# A Minibinder on the Surface of Ribosomal Protein uL24

The binder covered a surface of bacterial large ribosomal subunit protein uL24 made of loops, strand segments and a short helical turn. Nonpolar side chains lay there among small polar groups, histidines and arginines.

Target sequence: MHVKTGDEVLIITGKDRGKRGKIKESRPKEQRVIVEGLNIVKRHMKPRGPTRPGGIIEMEAPIHVSNVMLICPKCGRASRTGHRFLEETDHKGRPKKVRYCKACDAVIDE

Starting binder, 78 residues: GEEEDAPFSLADVFGASEDDMDILMDFVLENVPNSPEFSKKLTEPMSNKEFRRELLGLLPRFRVFRAARRAARAAAAQ

A model of the two together, with the target as the first chain:
Amino acid sequence: MHVKTGDEVLIITGKDRGKRGKIKESRPKEQRVIVEGLNIVKRHMKPRGPTRPGGIIEMEAPIHVSNVMLICPKCGRASRTGHRFLEETDHKGRPKKVRYCKACDAVIDE
Amino acid sequence: GEEEDAPFSLADVFGASEDDMDILMDFVLENVPNSPEFSKKLTEPMSNKEFRRELLGLLPRFRVFRAARRAARAAAAQ
């Protein structure tokens, strides 16, 4: 996926289109993300025994990744990302791979 | 959810698979020449139905765009 948890994204479709928010959870298997405070839906909860009568709760629903674009923290533009390798290495001696903003060429993952 | 997901995604509108996701993102960026202009269109008081219809108007352009990108990819993988 072109986005990950912690990224700020622009919502492109739906009731929240044009709004920005931070990804709080990613679901790569479904190609969806949960954006904090956005895509709020009302869910009818079933009663769960005599002490839990149910009701309506609000919760963030997943958003398909095709409906979000990364907002670069450096330039503030909606952009695509590329990858590059740093001279720094990880625990296994492999070059560290980071994302960069294709619009302003800034490294995003540091 | 039982009832309330977004009624559509860009992937659904354009018929884009996971393999097409980078092509779709490029297409969206090429049809957003400046951020302020795209942001203005996103915030217009427009229903999801109307917005989906506008996106569908771009579908023939996307198909041409995707075919070109797929052909270039296939040639490189030769």

At the outset, the binder's first helix lay against target Ile12, Thr13, Ser66 and Asn67. Its second helix reached Met69 and Arg80, and its later segments met the target loop bearing Arg17.

Each variant was made from, and compared with, the best design so far, called the template. All structures and binding effects were predicted by computation, and none was measured experimentally.

## 1. Position 29

With methionine in place of Leu29, the modelled interaction got weaker, and the template was kept. The leucine, in the second helix, had rested against target Met69, Ser79 and Arg80. The variant could not be placed reliably, but a branched side chain may have suited this site better than a flexible, linear one.

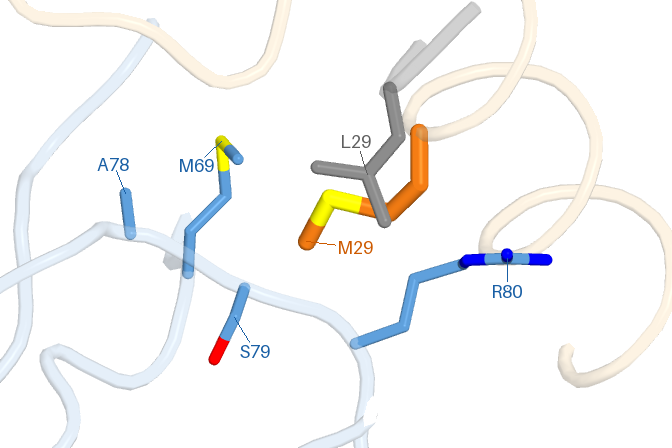
Methionine (orange) in place of binder Leu29 (gray), with target Met69, Ala78, Ser79 and Arg80 in blue. The close-ups each come from a single predicted structure, whose polar contacts are dashed; the text follows the consensus of the predictions, so the two can differ.

## 2. Positions 10 and 42

Phenylalanine in place of Leu10 and methionine in place of Leu42 were predicted to diminish binding and were dropped. Both binder leucines had touched target Ile12, from the first and third helices respectively. Preserving nonpolar character was apparently insufficient, although no dependable complex emerged and neither mutation could be singled out.

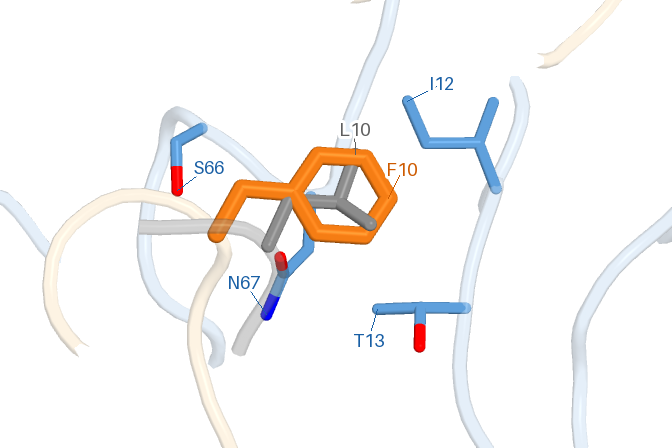
Phenylalanine in place of binder Leu10, with target Ile12, Thr13, Ser66 and Asn67.

## 3. Positions 6 and 9

With glutamate in place of Ala6 and threonine in place of Ser9, the modelled interaction got stronger, and this variant became the template. Both sat in the binder's opening loop. Thr9 lay against target His64, as serine had, and position 6 still lacked a steady partner. Elsewhere, binder Met25 reached target Met69, and binder Asn48 gained a hydrogen bond to target Arg17. The benefit may therefore have been indirect.

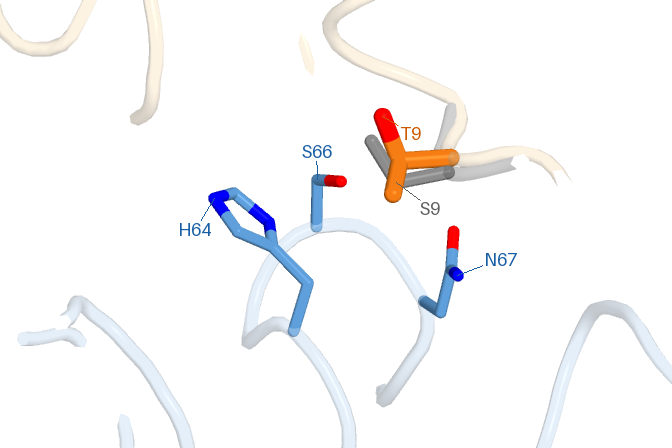
Threonine in place of binder Ser9, with target His64, Ser66 and Asn67.

## 4. Positions 42 and 70

Glutamate in place of Leu42, with lysine in place of Arg70, left predicted binding about the same, so the template stood. Glutamate gave up the leucine's contacts with target Ile12 and Arg17, and binder Asn48 lost its hydrogen bond to that arginine. Position 70, in the fourth helix, made no lasting contact either way. The contacts did not explain why these losses were tolerated.

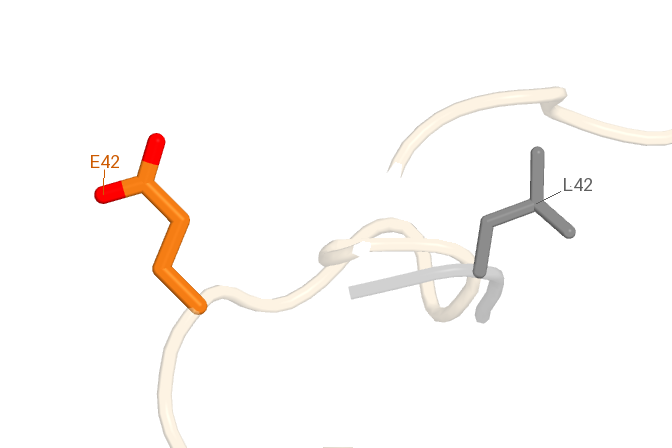
Glutamate in place of binder Leu42, with the old binder laid onto the new pose and no target residue near enough to draw.

## 5. Position 10

A variant with glutamate in place of Leu10 was predicted to bind far more weakly and was discarded. The leucine had nestled against target Ile12, Thr13 and Ser66, with a backbone hydrogen bond to Asn67. The new arrangement was uncertain, but a carboxylate there would probably have shed water without finding a compensating charge.

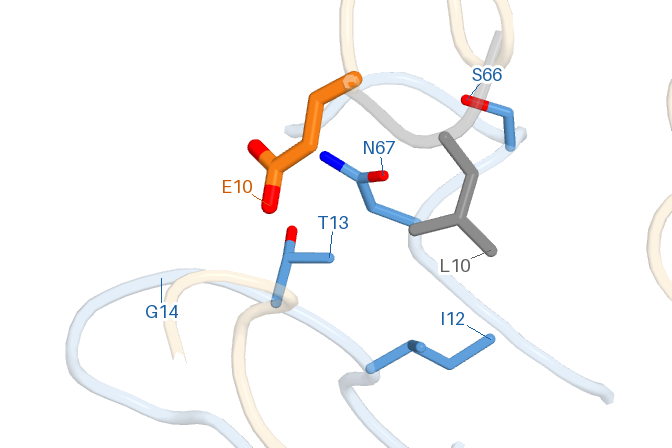
Glutamate in place of binder Leu10, laid onto the earlier pose, with target Ile12, Thr13, Gly14, Ser66 and Asn67.

## 6. Position 48

Leucine in place of Asn48 weakened the modelled interaction and was not kept. From the fourth helix, the asparagine had hydrogen-bonded to target Arg17 and the backbone of Gly14. Leucine's side chain offered no such bonding, a plausible cost in this template, though no trustworthy pose was available to show it.

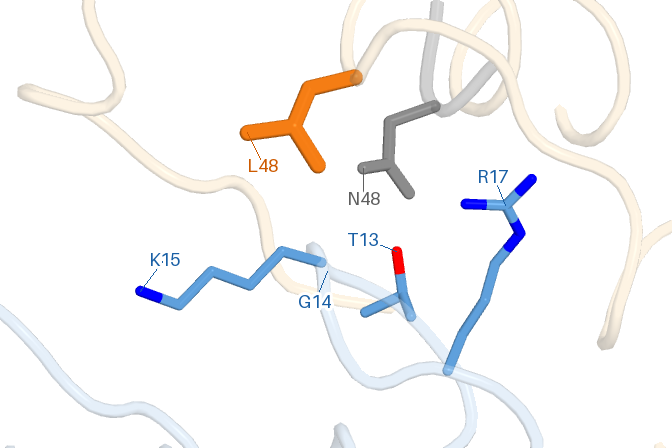
Leucine in place of binder Asn48, with target Thr13, Gly14, Lys15 and Arg17.

## 7. Positions 9 and 10

Tyrosine in place of Thr9 and lysine in place of Leu10 were predicted to diminish binding sharply, leaving the template unchanged. The threonine had touched target His64, and the variant's contacts could not be established. As in variant 5, a charge beside target Ile12 was a likely liability, but tyrosine's bulk may have contributed.

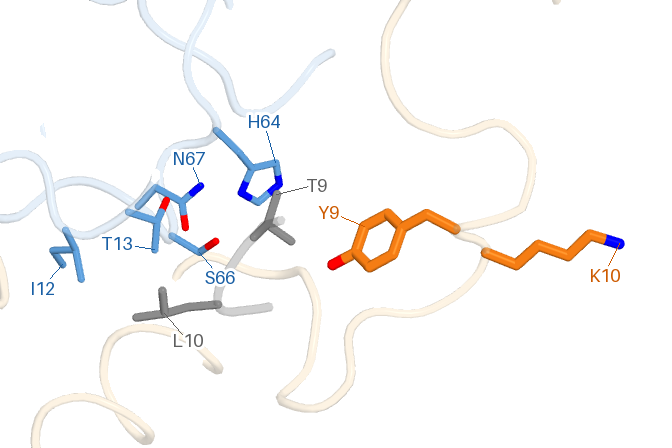
Tyrosine and lysine in place of binder Thr9 and Leu10, laid onto the earlier pose, with target Ile12, Thr13, His64, Ser66 and Asn67.

## 8. Position 25

With phenylalanine in place of Met25, the design was predicted to bind more weakly, so methionine stayed. It had extended from the second helix to target His2, Ser66 and Met69. A rigid ring may have fitted that space less readily than a pliable chain, although its placement remained unresolved.

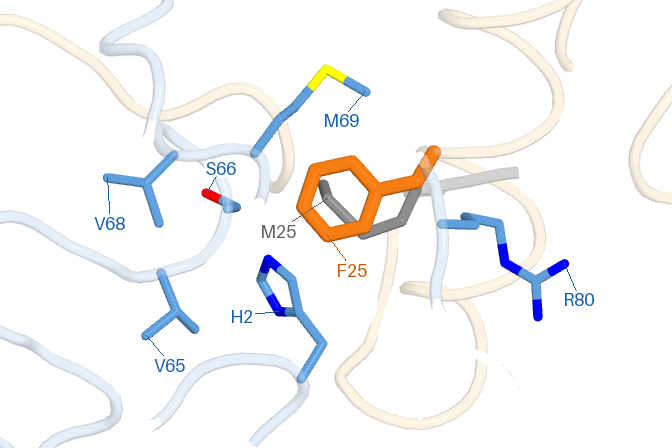
Phenylalanine in place of binder Met25, with target residues including His2, Ser66, Met69 and Arg80.

## 9. Positions 24 and 29

Phenylalanine in place of Leu24 and lysine in place of Leu29 made the modelled interaction much weaker, and both were dropped. Binder Leu24 had only grazed target Ser66, whereas Leu29 had lain against target Met69 and Arg80. No reliable complex resulted. A positive charge between methionine and arginine was plausibly unfavorable, but the ring's effect could not be separated.

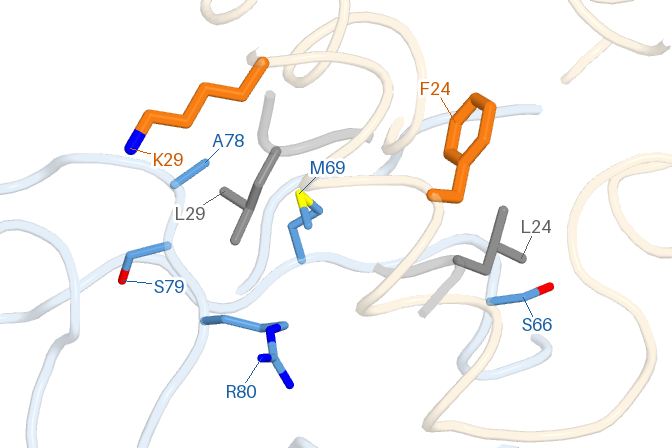
Phenylalanine and lysine in place of binder Leu24 and Leu29, laid onto the earlier pose, with target Ser66, Met69, Ala78, Ser79 and Arg80.

## 10. Positions 10 and 51

Asparagine in place of Leu10, with methionine in place of Phe51, greatly diminished predicted binding, and the template held. Both original residues had covered target Ile12 and Thr13, with Phe51 also meeting target Arg17 from the fourth helix. The variant's position was uncertain, but the pair probably thinned the nonpolar cover over this loop.

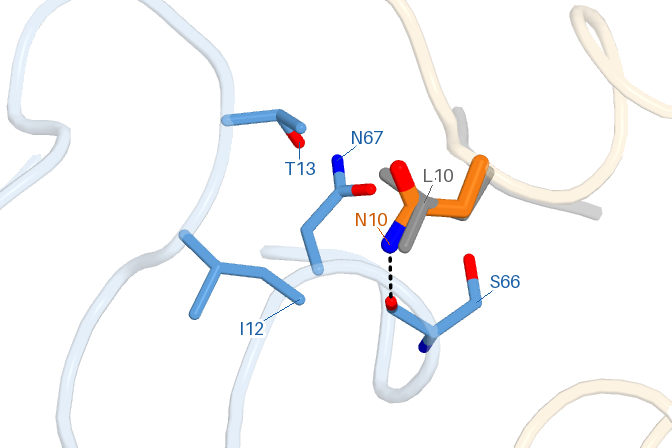
Asparagine in place of binder Leu10, with target Ile12, Thr13, Ser66 and Asn67.

## 11. Positions 4 and 5

Lysine in place of Glu4 and asparagine in place of Asp5 were predicted to boost binding, and both entered the template. Neither acidic loop residue had held a steady contact. Asn5 now met target Val41, while Lys4 remained unengaged and binder Leu10 lost contact with target Thr13. A neutral amide may have settled beside valine more easily than a carboxylate, though the mutations were not tested separately.

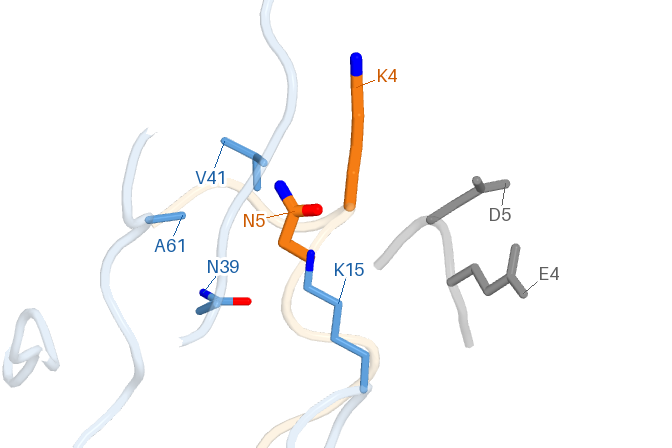
Lysine and asparagine in place of binder Glu4 and Asp5, the old binder laid onto the new pose, with target Lys15, Asn39, Val41 and Ala61.

## 12. Positions 10 and 18

With phenylalanine in place of Leu10 and proline in place of Glu18, the modelled interaction got weaker, and neither was retained. Phe10 preserved the leucine's contacts and added target Thr13, but binder Phe51 lost target Ile12. Pro18 gave up the glutamate's contact with target Gln31. The new ring may have crowded Phe51, or proline may have disturbed the second helix.

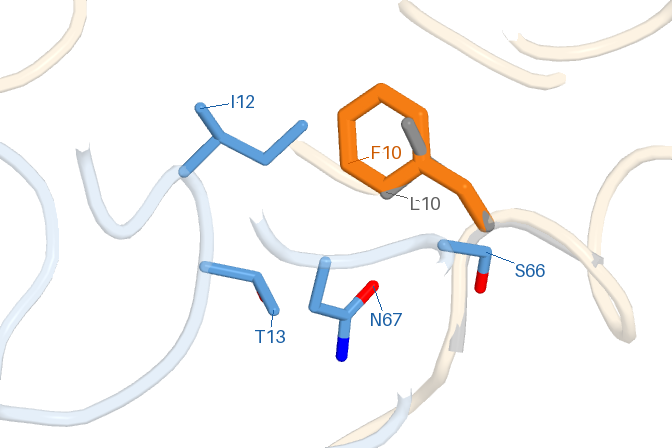
Phenylalanine in place of binder Leu10, with target Ile12, Thr13, Ser66 and Asn67.

## 13. Positions 5 and 42

A variant with aspartate in place of Asn5 and glutamate in place of Leu42 was predicted to bind more weakly and was set aside. Asp5 only brushed target Asn39 and Val41. Glu42 lost the leucine's hold on the target's Leu10, Ile12, Arg17 and Gly18, and the binder shifted. Since Glu42 had been tolerated in variant 4, suspicion fell on Asp5, although the templates differed.

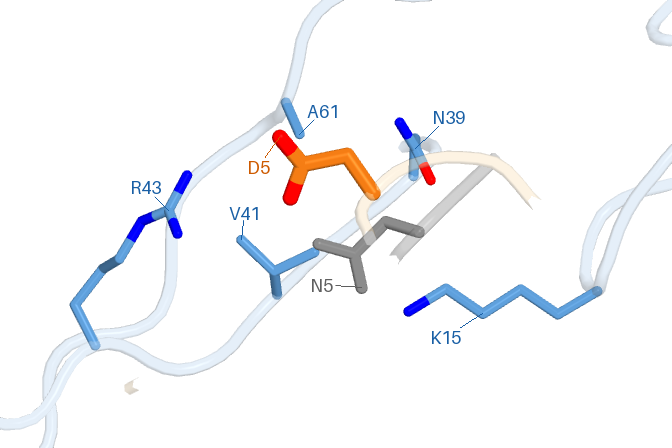
Aspartate in place of binder Asn5, with target Lys15, Asn39, Val41, Arg43 and Ala61.

## 14. Position 26

Asparagine in place of Asp26 was predicted to diminish binding, so aspartate remained. This second-helix residue still touched target Arg80 but lost its salt bridge. Binder Glu30 formed one instead, apparently without making up the loss. Because the mutation nearly preserved shape, the result pointed to the value of charge at position 26.

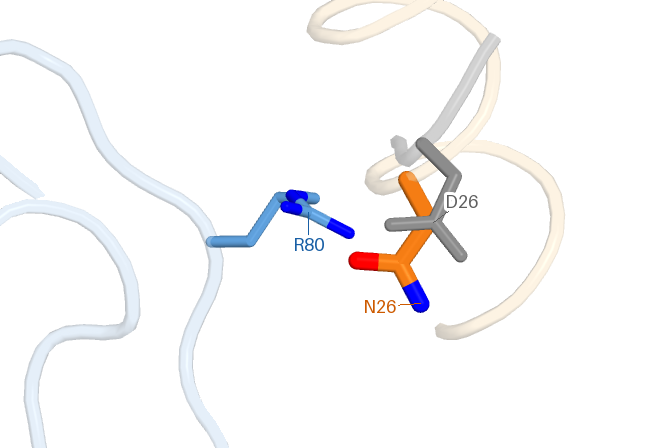
Asparagine in place of binder Asp26, with target Arg80.

## 15. Positions 1 and 8

Tyrosine in place of Gly1 and leucine in place of Phe8 made the modelled interaction far weaker and were discarded. In the opening loop, Gly1 had lacked a steady partner, while Phe8 had leaned on target Thr13 and made a backbone hydrogen bond to Asn67. Losing the ring seemed the likelier cause, but the variant yielded no dependable geometry.

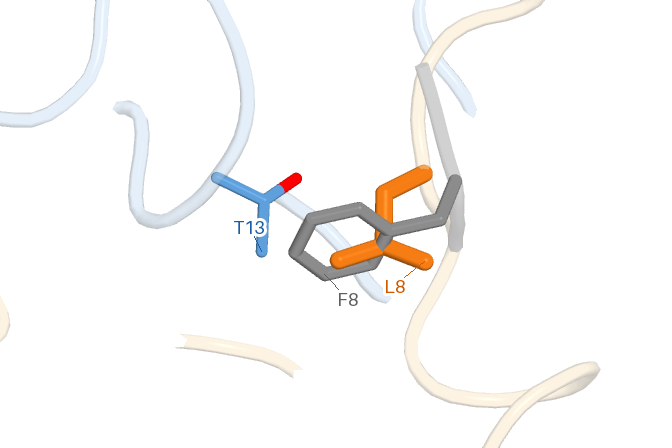
Leucine in place of binder Phe8, with target Thr13.

## 16. Position 33

With valine in place of Pro33, the design was predicted to bind far more tightly and became the template. Proline had made no steady contact from the second helix, whereas valine reached the target's Leu10 and Ile12. Binder Leu10 and Phe51 regained target Thr13, and binder Lys41 added a backbone hydrogen bond to target Arg17. Meanwhile, binder Phe38 left the target's Leu10, and binder Asn48 lost its hydrogen bonds to the target. Better nonpolar packing, perhaps with a more regular helix, appeared to outweigh those losses.

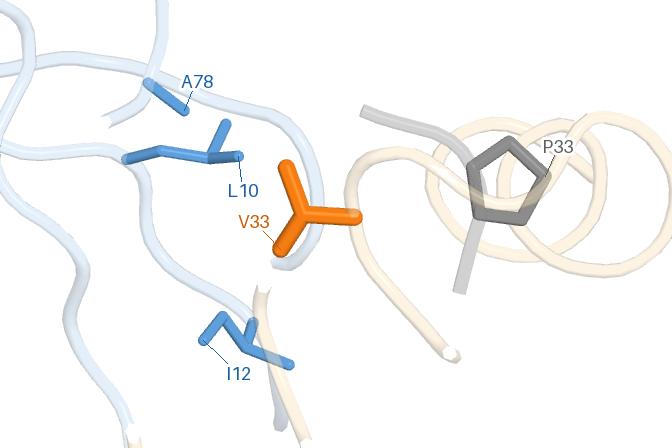
Valine in place of binder Pro33, the old binder laid onto the new pose, with target Leu10, Ile12 and Ala78.

## 17. Positions 5 and 46

Aspartate in place of Asn5 and glutamate in place of Met46 weakened the modelled interaction, and the template was kept. Asp5 lost the asparagine's contacts with target Lys15 and Val41. Loop residue 46 kept its backbone hydrogen bond to target Arg17, while binder Leu42 lost its own and Asn48 recovered its earlier bonds. Like variant 13, this suggested a preference for asparagine at position 5 without isolating it.

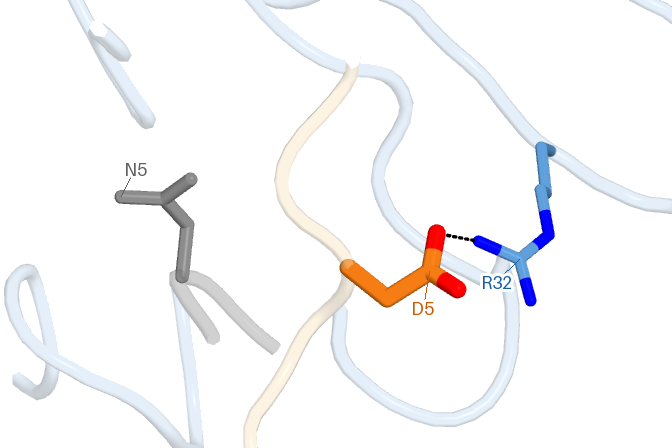
Aspartate in place of binder Asn5, the old binder laid onto the new pose, with target Arg32.

## 18. Positions 8 and 11

Leucine in place of Phe8 and proline in place of Ala11 were predicted to diminish binding greatly and were not adopted. Leu8 scarcely reached target Thr13 and Asn67. In the first helix, Pro11 touched target Ser66 but lost alanine's backbone hydrogen bond, consistent with proline's missing amide hydrogen. Binder Asn5 and Glu6 also lost contacts, suggesting that the opening loop had loosened.

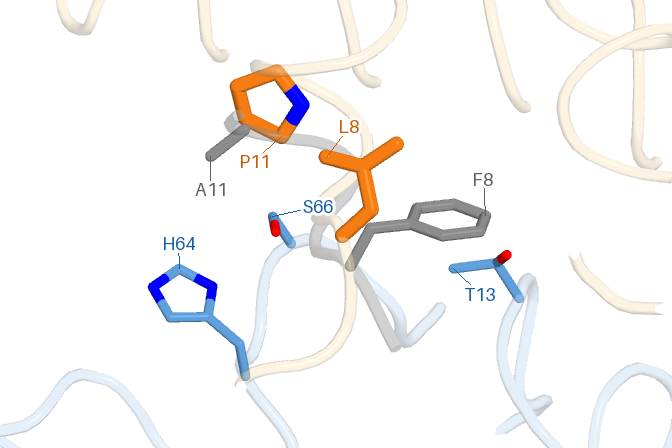
Leucine and proline in place of binder Phe8 and Ala11, with target Thr13, His64 and Ser66.

## The resulting design

Variant 16 was the best overall and was predicted to bind far more tightly than the starting binder. It carried Lys4, Asn5, Glu6, Thr9 and Val33. In its confidently modelled interface, Glu6 had acquired partners, including a salt bridge to target Arg32.

Final sequence: GEEKNEPFTLADVFGASEDDMDILMDFVLENVVNSPEFSKKLTEPMSNKEFRRELLGLLPRFRVFRAARRAARAAAAQ

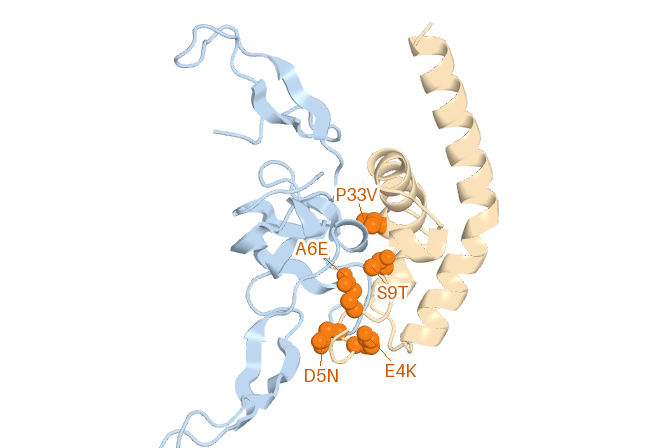
The final complex, with the target pale blue, the binder pale orange and side chains that differ from the start as orange spheres.

## What the target favored

The predictions favored nonpolar cover over the target's Leu10, Ile12, Thr13 and Met69. Single mutations supported leucine at binder positions 10 and 29, flexible methionine at 25 and valine at 33. Paired mutations suggested keeping phenylalanine at 8 and, less clearly, at 51.

Around this patch, the models favored a negative charge at binder position 26 facing target Arg80, and probably neutral asparagine at 5 beside target Val41. Backbone hydrogen bonds engaged target Arg17, Ser66 and Asn67. Binder Asn48 fared better than leucine, although the final design did without its hydrogen bonds to the target.

The clearest predicted liability was a charged side chain at binder position 10, and phenylalanine at 25 was also unfavorable. Lysine at 29 and proline at 11 or 18 appeared worth avoiding too, though each was seen only alongside another mutation.